The starting design is an 82-residue minibinder that rests its second and fourth helices against the target, a PIN family toxin component of a toxin-antitoxin system from a Verrucomicrobiota bacterium. All structures and binding outcomes here are computed predictions, not laboratory measurements.

Target sequence: MKRVVCDTNVILSGMLWNGAPRQVLARIEQGKHNLFTSRVLLEELDRVLRYSKFITIFGKAGLGRRDVLRWMVRNSTIVMAKPLDRPVVLADPSDDCVLACAVSASAEAVVSGDKHLLAIHSFRGIPILTTGRFLAVR

Starting binder sequence: DFVEQFVEAVADGDDSSFPELNRLKRMAKKSRRSEDEGEESEDRDIRRVLKRLLRILERYERKRPNNENFKFAIEIIDLLLD

This is the structural model for those sequences.
Amino acid sequence: MKRVVCDTNVILSGMLWNGAPRQVLARIEQGKHNLFTSRVLLEELDRVLRYSKFITIFGKAGLGRRDVLRWMVRNSTIVMAKPLDRPVVLADPSDDCVLACAVSASAEAVVSGDKHLLAIHSFRGIPILTTGRFLAVR
Amino acid sequence: DFVEQFVEAVADGDDSSFPELNRLKRMAKKSRRSEDEGEESEDRDIRRVLKRLLRILERYERKRPNNENFKFAIEIIDLLLD
């Protein structure tokens, strides 16, 4: 799967801890996958990074908010994400932004830990996978 | 000129700014990885281009504050210079 979109939690977890999310980010850094994002998703990442719990956690890891944003800018391709025609995930509108980005990027996978996104299984032919399932598909 | 093409793409306010923005990001990433070549003179050249773009885009943003594409491009370039 060459063209991918990751939700915010995959990015945060991969930057902070060892495990499957970190392995996903490492493959992106190696050029094995092309990570796509949008302005809206970058703004969400910035907003979440400003929560006090993440400031504390990233501070202990020796990272700042700008380090995470710089990683994202350097390791992603930015696309214009057209809004979806209709809301899909009513419980969390930010999940619709992930799907919109994936459609506009012609992504081959969405990588997520979000229960609402995972419950969809696929959207317009784009599978929605956990980090573990994504890593298992070669 | 790459600088003039980039500013025109952002000024248009359509999808055209993203191809040039993504190209700029790839150039900046390559420059940092090639630092062994000639004491990083290539990295200094890219940084000079980024700083020039930042000044020009800030001028355009002041004249056209309703165009969110200028603000977004400024933020991305600022992160690349970081």

Binder helix 2 lies along the target strand formed by T77, I78 and V79, and reaches M80 just beyond it. Helix 4 and the binder's tail meet a helical surface where the target's hydrophobic L42, L69 and V73 sit among the arginines R39, R66, R70 and R74. Each variant is made from the working design, the best so far, and compared with it. Mutated positions always belong to the binder.

## Variant 1: position 72

Problem: What happens when helix 4 takes the mutation F to K at position 72?

Solution: The variant comes out far behind in the prediction. The binder's F72 lies against target R39, L42 and I78, and with lysine there the binder has no reliable placement. The likely cause is that a flexible, positive chain cannot replace a ring covering hydrophobic side chains, especially beside an arginine.

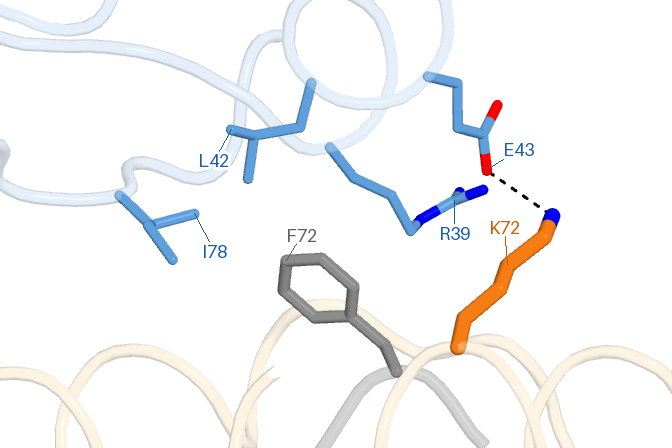
F to K at position 72 near target R39, L42, E43 and I78, with the old side chain gray, the new one orange and target residues blue. Only one of the repeated predictions is pictured each time, with dashes for its possible hydrogen bonds; the text follows the consensus of the predictions, so the two can differ.

## Variant 2: positions 15, 25 and 76

Problem: How does the binder fare with D to L at position 15, K to P at position 25 and I to L at position 76?

Solution: It is predicted to bind more weakly. Binder K25 hydrogen-bonds to the backbone of target V73 and S76, while proline makes no lasting contact and may distort helix 2. The binder settles differently: positions 15 and 76 move from target M80 and V73, respectively, to I78, and binder F18 leaves target I78, V79 and M80.

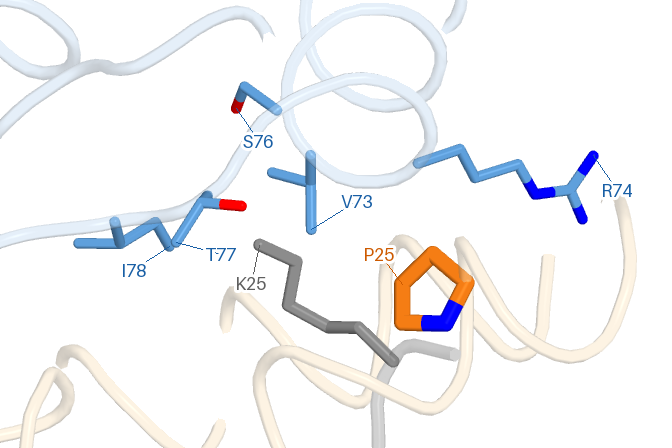
K to P at position 25, with target V73, R74, S76, T77 and I78.

## Variant 3: positions 18, 72 and 78

Problem: What comes of F to L at position 18, F to D at position 72 and D to Q at position 78?

Solution: The set is predicted to be severely damaging, and no dependable complex emerges. It removes the rings that touch the target's I78, along with the binder's salt bridge to target R66. Aspartate probably suits the hydrophobic surroundings of position 72 poorly, though any of the mutations could contribute.

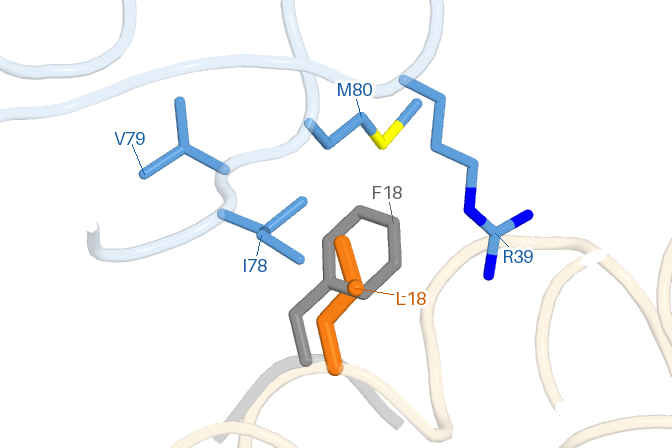
F to L at position 18, with target R39, I78, V79 and M80.

## Variant 4: positions 18, 68 and 78

Problem: What is the effect of F to P at position 18, E to Q at position 68 and D to V at position 78?

Solution: These mutations are predicted to destabilize the complex greatly, leaving its arrangement uncertain. Proline replaces the ring lying across target I78, V79 and M80 and may strain helix 2, while valine cannot pair with target R66. Binder E68 bonds to target R39 through its backbone, so that swap is plausibly the mildest.

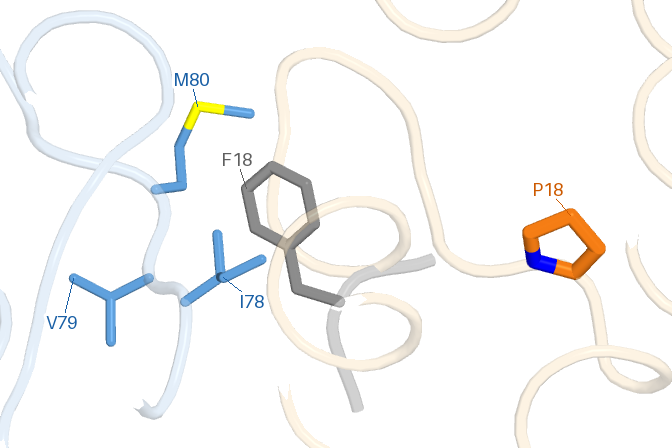
F to P at position 18, with the variant laid onto the earlier design's pose beside target I78, V79 and M80.

## Variant 5: positions 15, 25 and 72

Problem: Where do D to N at position 15, K to I at position 25 and F to L at position 72 leave the design?

Solution: It comes out behind, with no trustworthy predicted position on the target. Asparagine alters the contact with target M80, isoleucine cannot make lysine's hydrogen bonds to the target backbone, and leucine offers target L42 and I78 less surface than a ring. Their separate effects are unknown.

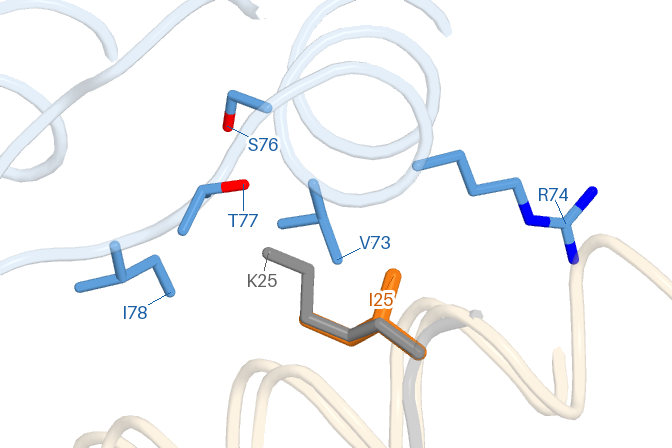
K to I at position 25, with target V73, R74, S76, T77 and I78.

## Variant 6: position 80

Problem: What does L to Q at position 80, at the end of helix 4, do?

Solution: The mutation is predicted to be advantageous, and this becomes the working design. The leucine touched target V73. The glutamine instead hydrogen-bonds through its backbone to target R74, while binder L79 picks up V73. A polar residue may let the helix end settle better beside the arginine while its neighbor covers the hydrophobic spot.

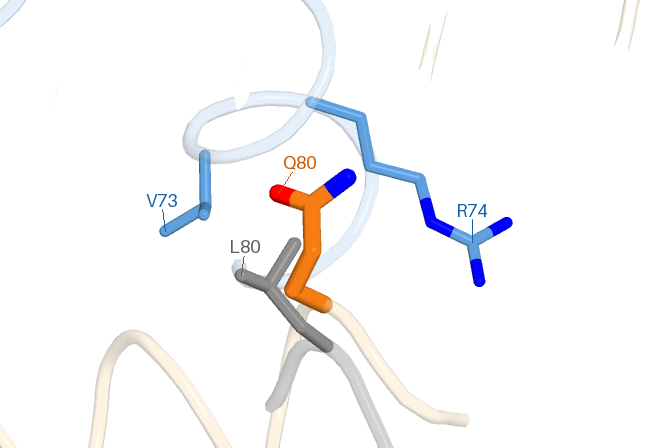
L to Q at position 80, with target V73 and R74.

## Variant 7: positions 3, 68 and 72

Problem: How does the working design respond to V to M at position 3, E to K at position 68 and F to L at position 72?

Solution: Predicted binding is much weaker, and the binder finds no convincing fit. Its V3, in helix 1, has no regular contact with the target, and E68 reaches target R39 through its backbone. Losing the ring against target R39, L42 and I78 is therefore the leading suspect, though it is not tested alone.

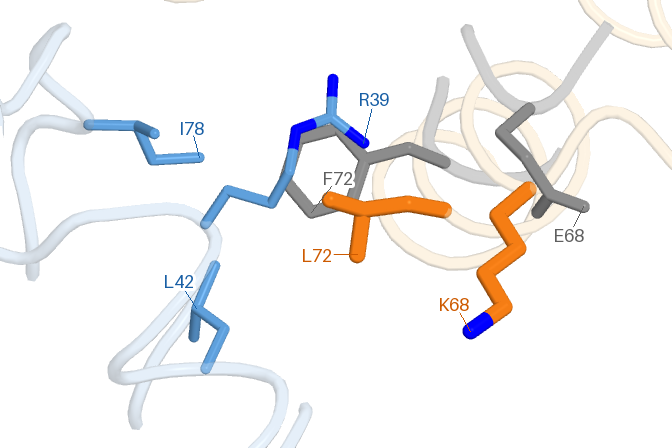
F to L at position 72 and E to K at position 68, with target R39, L42 and I78.

## Variant 8: positions 76, 78 and 79

Problem: What follows from I to M at position 76, D to S at position 78 and L to Y at position 79, all in helix 4?

Solution: The variant falls far behind in the prediction. Methionine extends its position's reach to target L42, and tyrosine keeps leucine's contacts and adds a backbone bond to target R74. But serine gives up the salt bridge to target R66, binder Q80 loses its bond to R74, and a bridge from binder D14 to target R39 disappears. The extra bulk apparently cannot repay those polar losses.

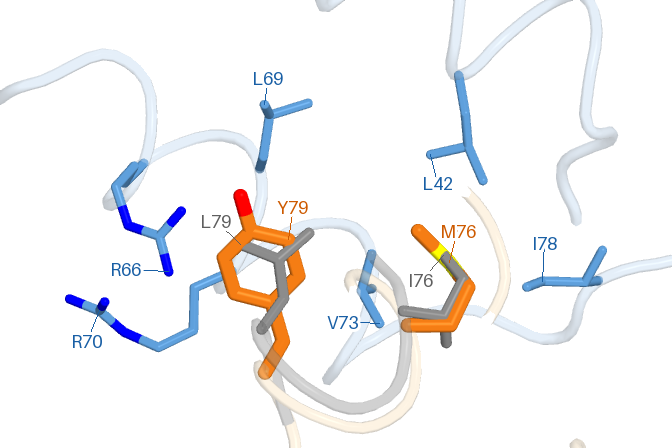
L to Y at position 79 and I to M at position 76, with target L42, R66, L69, R70, V73 and I78.

## Variant 9: positions 18, 29 and 72

Problem: What results from F to M at position 18, K to Q at position 29 and F to Q at position 72?

Solution: The combination is predicted to be highly damaging, with no clear binding arrangement. Binder K29 only grazes target R74 and N75. The more probable trouble is that the rings around target I78 give way to flexible chains, one of them polar.

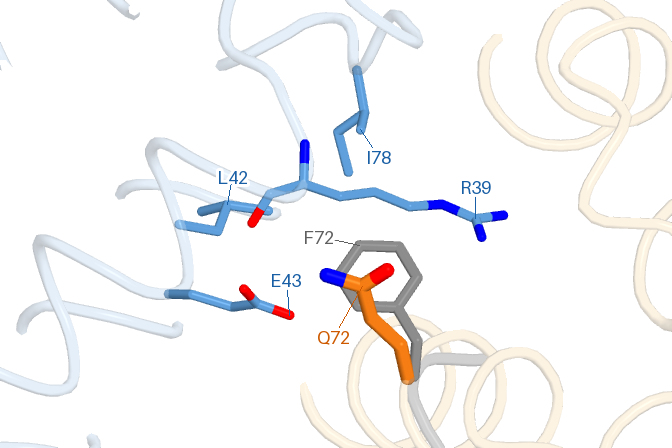
F to Q at position 72, with target R39, L42, E43 and I78.

## Variant 10: positions 72, 76 and 80

Problem: How do F to L at position 72, I to V at position 76 and Q to L at position 80 play out?

Solution: The design is predicted to bind more weakly. The smaller residues at 72 and 76 both lose target I78, and leucine at 80 trades the bond to target R74 for contact with V73. The binder slides, its F18 leaving target V79 and M80. A new salt bridge from binder E75 to target R65 seems too little to offset the loosened hydrophobic center.

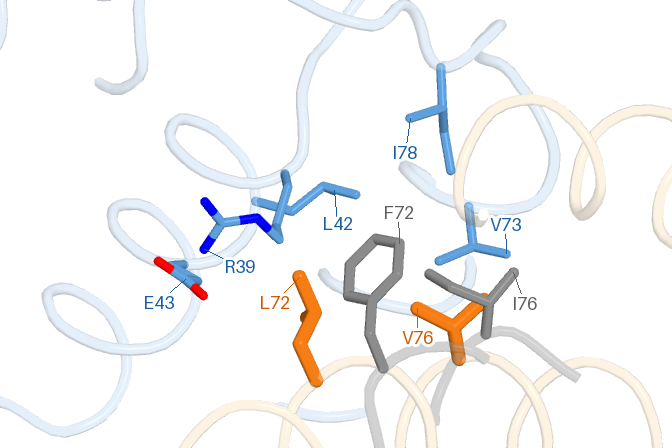
F to L at position 72 and I to V at position 76, with target R39, L42, E43, V73 and I78.

## Variant 11: positions 32, 69 and 72

Problem: What happens with R to E at position 32, N to W at position 69 and F to Q at position 72?

Solution: The complex is predicted to be strongly destabilized, and its geometry is unresolved. Glutamate could in principle relieve the repulsion between binder R32 and target R74. However, bulky tryptophan displaces an asparagine that hydrogen-bonds to target R39, and the neighboring F72 ring is gone, which probably outweighs any relief.

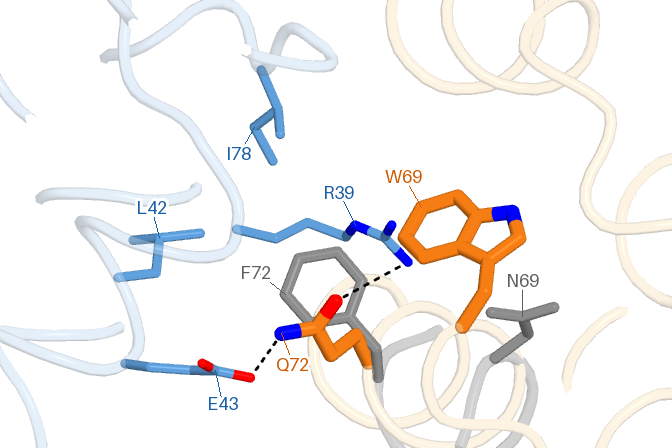
F to Q at position 72 and N to W at position 69, with target R39, L42, E43 and I78.

## Variant 12: positions 15, 18 and 75

Problem: What is the effect of D to P at position 15, F to Y at position 18 and E to F at position 75?

Solution: This variant comes out ahead in the prediction and becomes the working design. Proline keeps the contact with target M80, and tyrosine preserves a ring over I78, V79 and M80. Where glutamate made no stable contact, phenylalanine reaches target L69 and V73. Binder L79 also gains a backbone bond to target R74, although D14 loses its bridge to target R39. Added hydrophobic coverage may explain the gain, but no mutation can be credited alone.

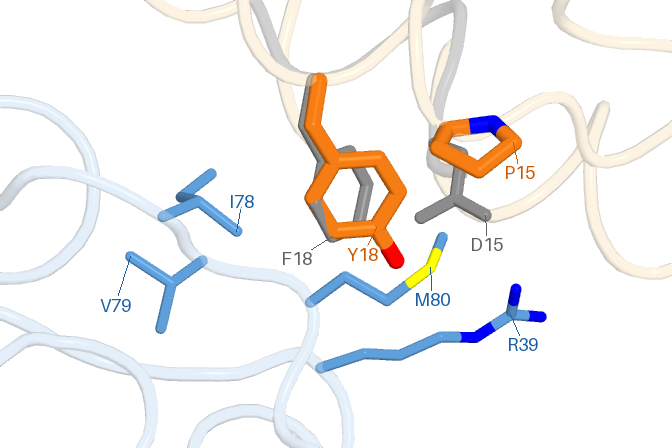
F to Y at position 18 and D to P at position 15, with target R39, I78, V79 and M80.

## Variant 13: position 32

Problem: What does R to Q at position 32, in helix 2, do on its own?

Solution: It is predicted to be tolerated, with about the same result, and is not kept. Glutamine removes a positive charge beside target R74 but also most of the contact with it. Binder K29 and Q80 gain hydrogen bonds to that arginine, while binder L79 loses its own and F75 leaves target V73. These changes appear to cancel.

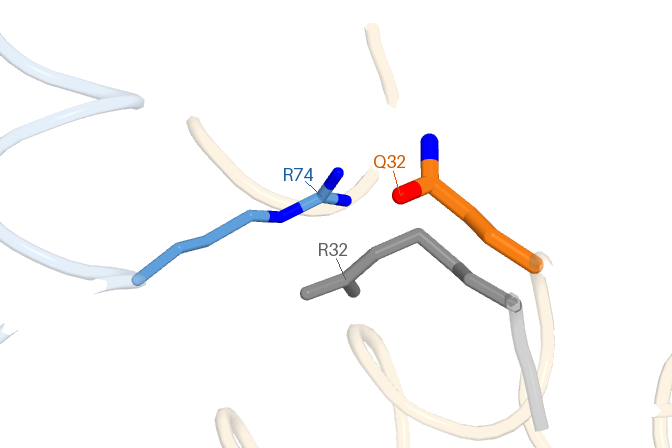
R to Q at position 32, with target R74.

## Variant 14: position 67

Problem: How does N to S at position 67, in the loop before helix 4, affect the design?

Solution: The prediction is essentially unchanged, so the working design stays. Neither residue holds a contact with the target, and exchanging small polar side chains here presumably leaves the interface undisturbed.

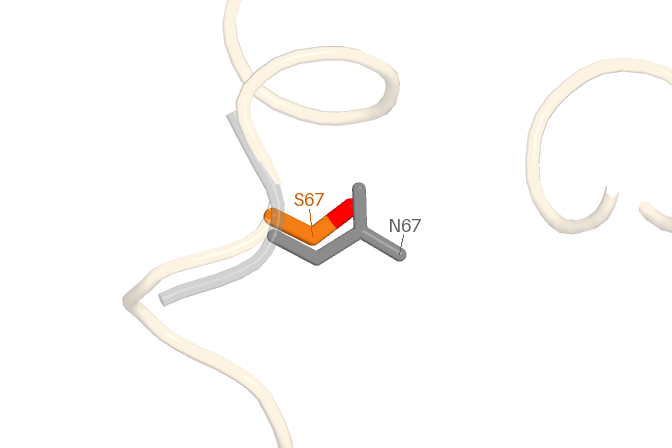
N to S at position 67, with no target residue close enough to be drawn.

## Variant 15: positions 72, 73 and 76

Problem: What comes of F to L at position 72, A to G at position 73 and I to V at position 76?

Solution: The variant is predicted to bind far more weakly and cannot be placed with confidence. The side chains at 72 and 76, which share target I78, both shrink. Binder A73 has no persistent target contact, but glycine may loosen the helix that carries them.

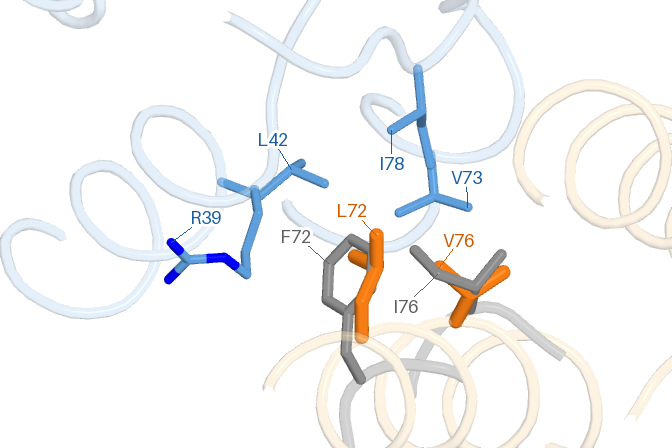
F to L at position 72 and I to V at position 76, with target R39, L42, V73 and I78.

## Variant 16: positions 68, 75 and 81

Problem: Where do E to K at position 68, F to M at position 75 and L to F at position 81 take the design?

Solution: Together they are predicted to stabilize the complex, giving a new working design. Lysine keeps the backbone bond to target R39, which suggests it was not the main problem in variant 7. Methionine meets target L42 instead of L69 and V73. Position 81, which only brushed target R74, now bonds through its backbone to R66, as does binder D78. The binder's D82 moves its salt bridging from target R66 and R70 to R74. The rearranged tail and the methionine may both contribute.

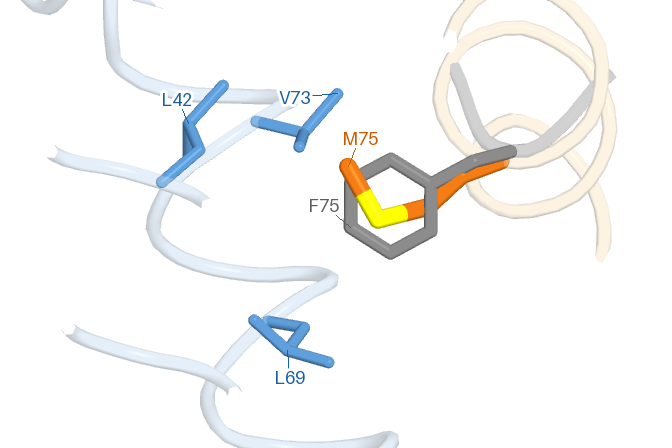
F to M at position 75, with target L42, L69 and V73.

## Variant 17: positions 22, 32 and 81

Problem: How does the binder fare with N to P at position 22, R to K at position 32 and F to A at position 81?

Solution: It lands far behind in the prediction. None of the new residues stays in touch with the target, so N22's hydrogen bond to the target's I78 backbone goes, as do the contacts of position 32 with target R74 and position 81 with R66. Binder Y18 also leaves target V79 and M80. Proline in the middle of helix 2 plausibly disrupts its fit along the strand.

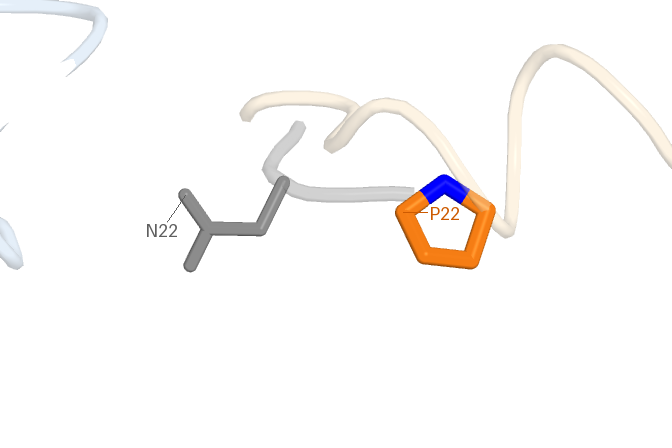
N to P at position 22, with the old binder laid onto the new pose and no target residue close enough to be drawn.

## Variant 18: position 78

Problem: What happens with D to G at position 78, in helix 4?

Solution: The mutation is predicted to be damaging. The aspartate holds target R66 by a salt bridge and a backbone hydrogen bond, whereas glycine hardly reaches it. The lost charge pairing likely matters, and glycine may also fray the helix.

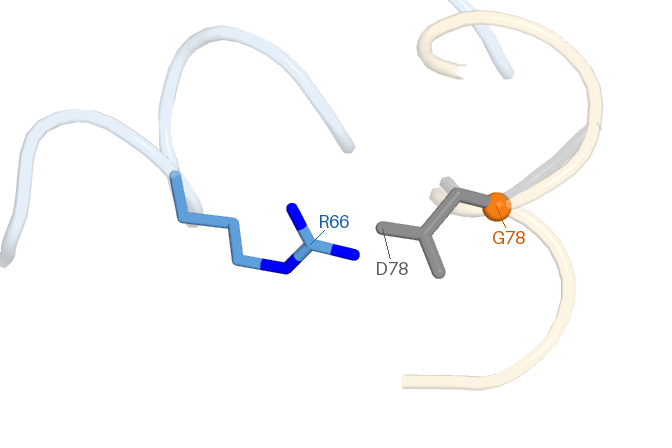
D to G at position 78, with target R66.

## The resulting design

Variant 16 is the best overall, far ahead of the start in the prediction and with a confidently modelled interface. Relative to the start, it carries P15, Y18, K68, M75, Q80 and F81.

Final binder sequence: DFVEQFVEAVADGDPSSYPELNRLKRMAKKSRRSEDEGEESEDRDIRRVLKRLLRILERYERKRPNNKNFKFAIMIIDLQFD

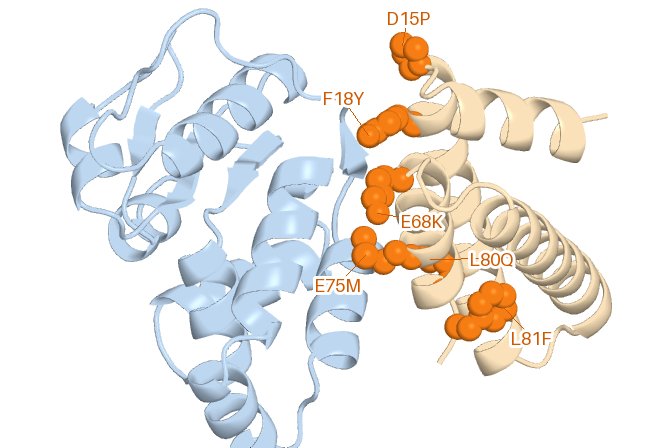
The whole final complex, with the target pale blue, the binder pale orange and side chains that differ from the start as orange spheres.

## What this target wants

The predictions favor a hydrophobic center: phenylalanine at binder position 72 against target R39, L42 and I78, and an aromatic ring at 18 across target I78, V79 and M80. Every variant that replaces F72 falls behind, although only lysine is tested alone. Binder I76 and L79 cover target V73, and both improvements involving position 75 put a hydrophobic residue there.

Around this center, the predictions favor polar partners. Binder N22 and K25 hydrogen-bond to the target backbone, aspartate at 78 pairs with target R66, and glutamine does better than leucine at 80, beside target R74. Positions 32 and 67 tolerate the polar swaps tried singly.

The predictions argue against charged, polar or smaller residues at 72 and against removing the acid at 78. From combined mutations only, they also disfavor shrinking 76 and placing proline at 18, 22 or 25, although proline fits at 15.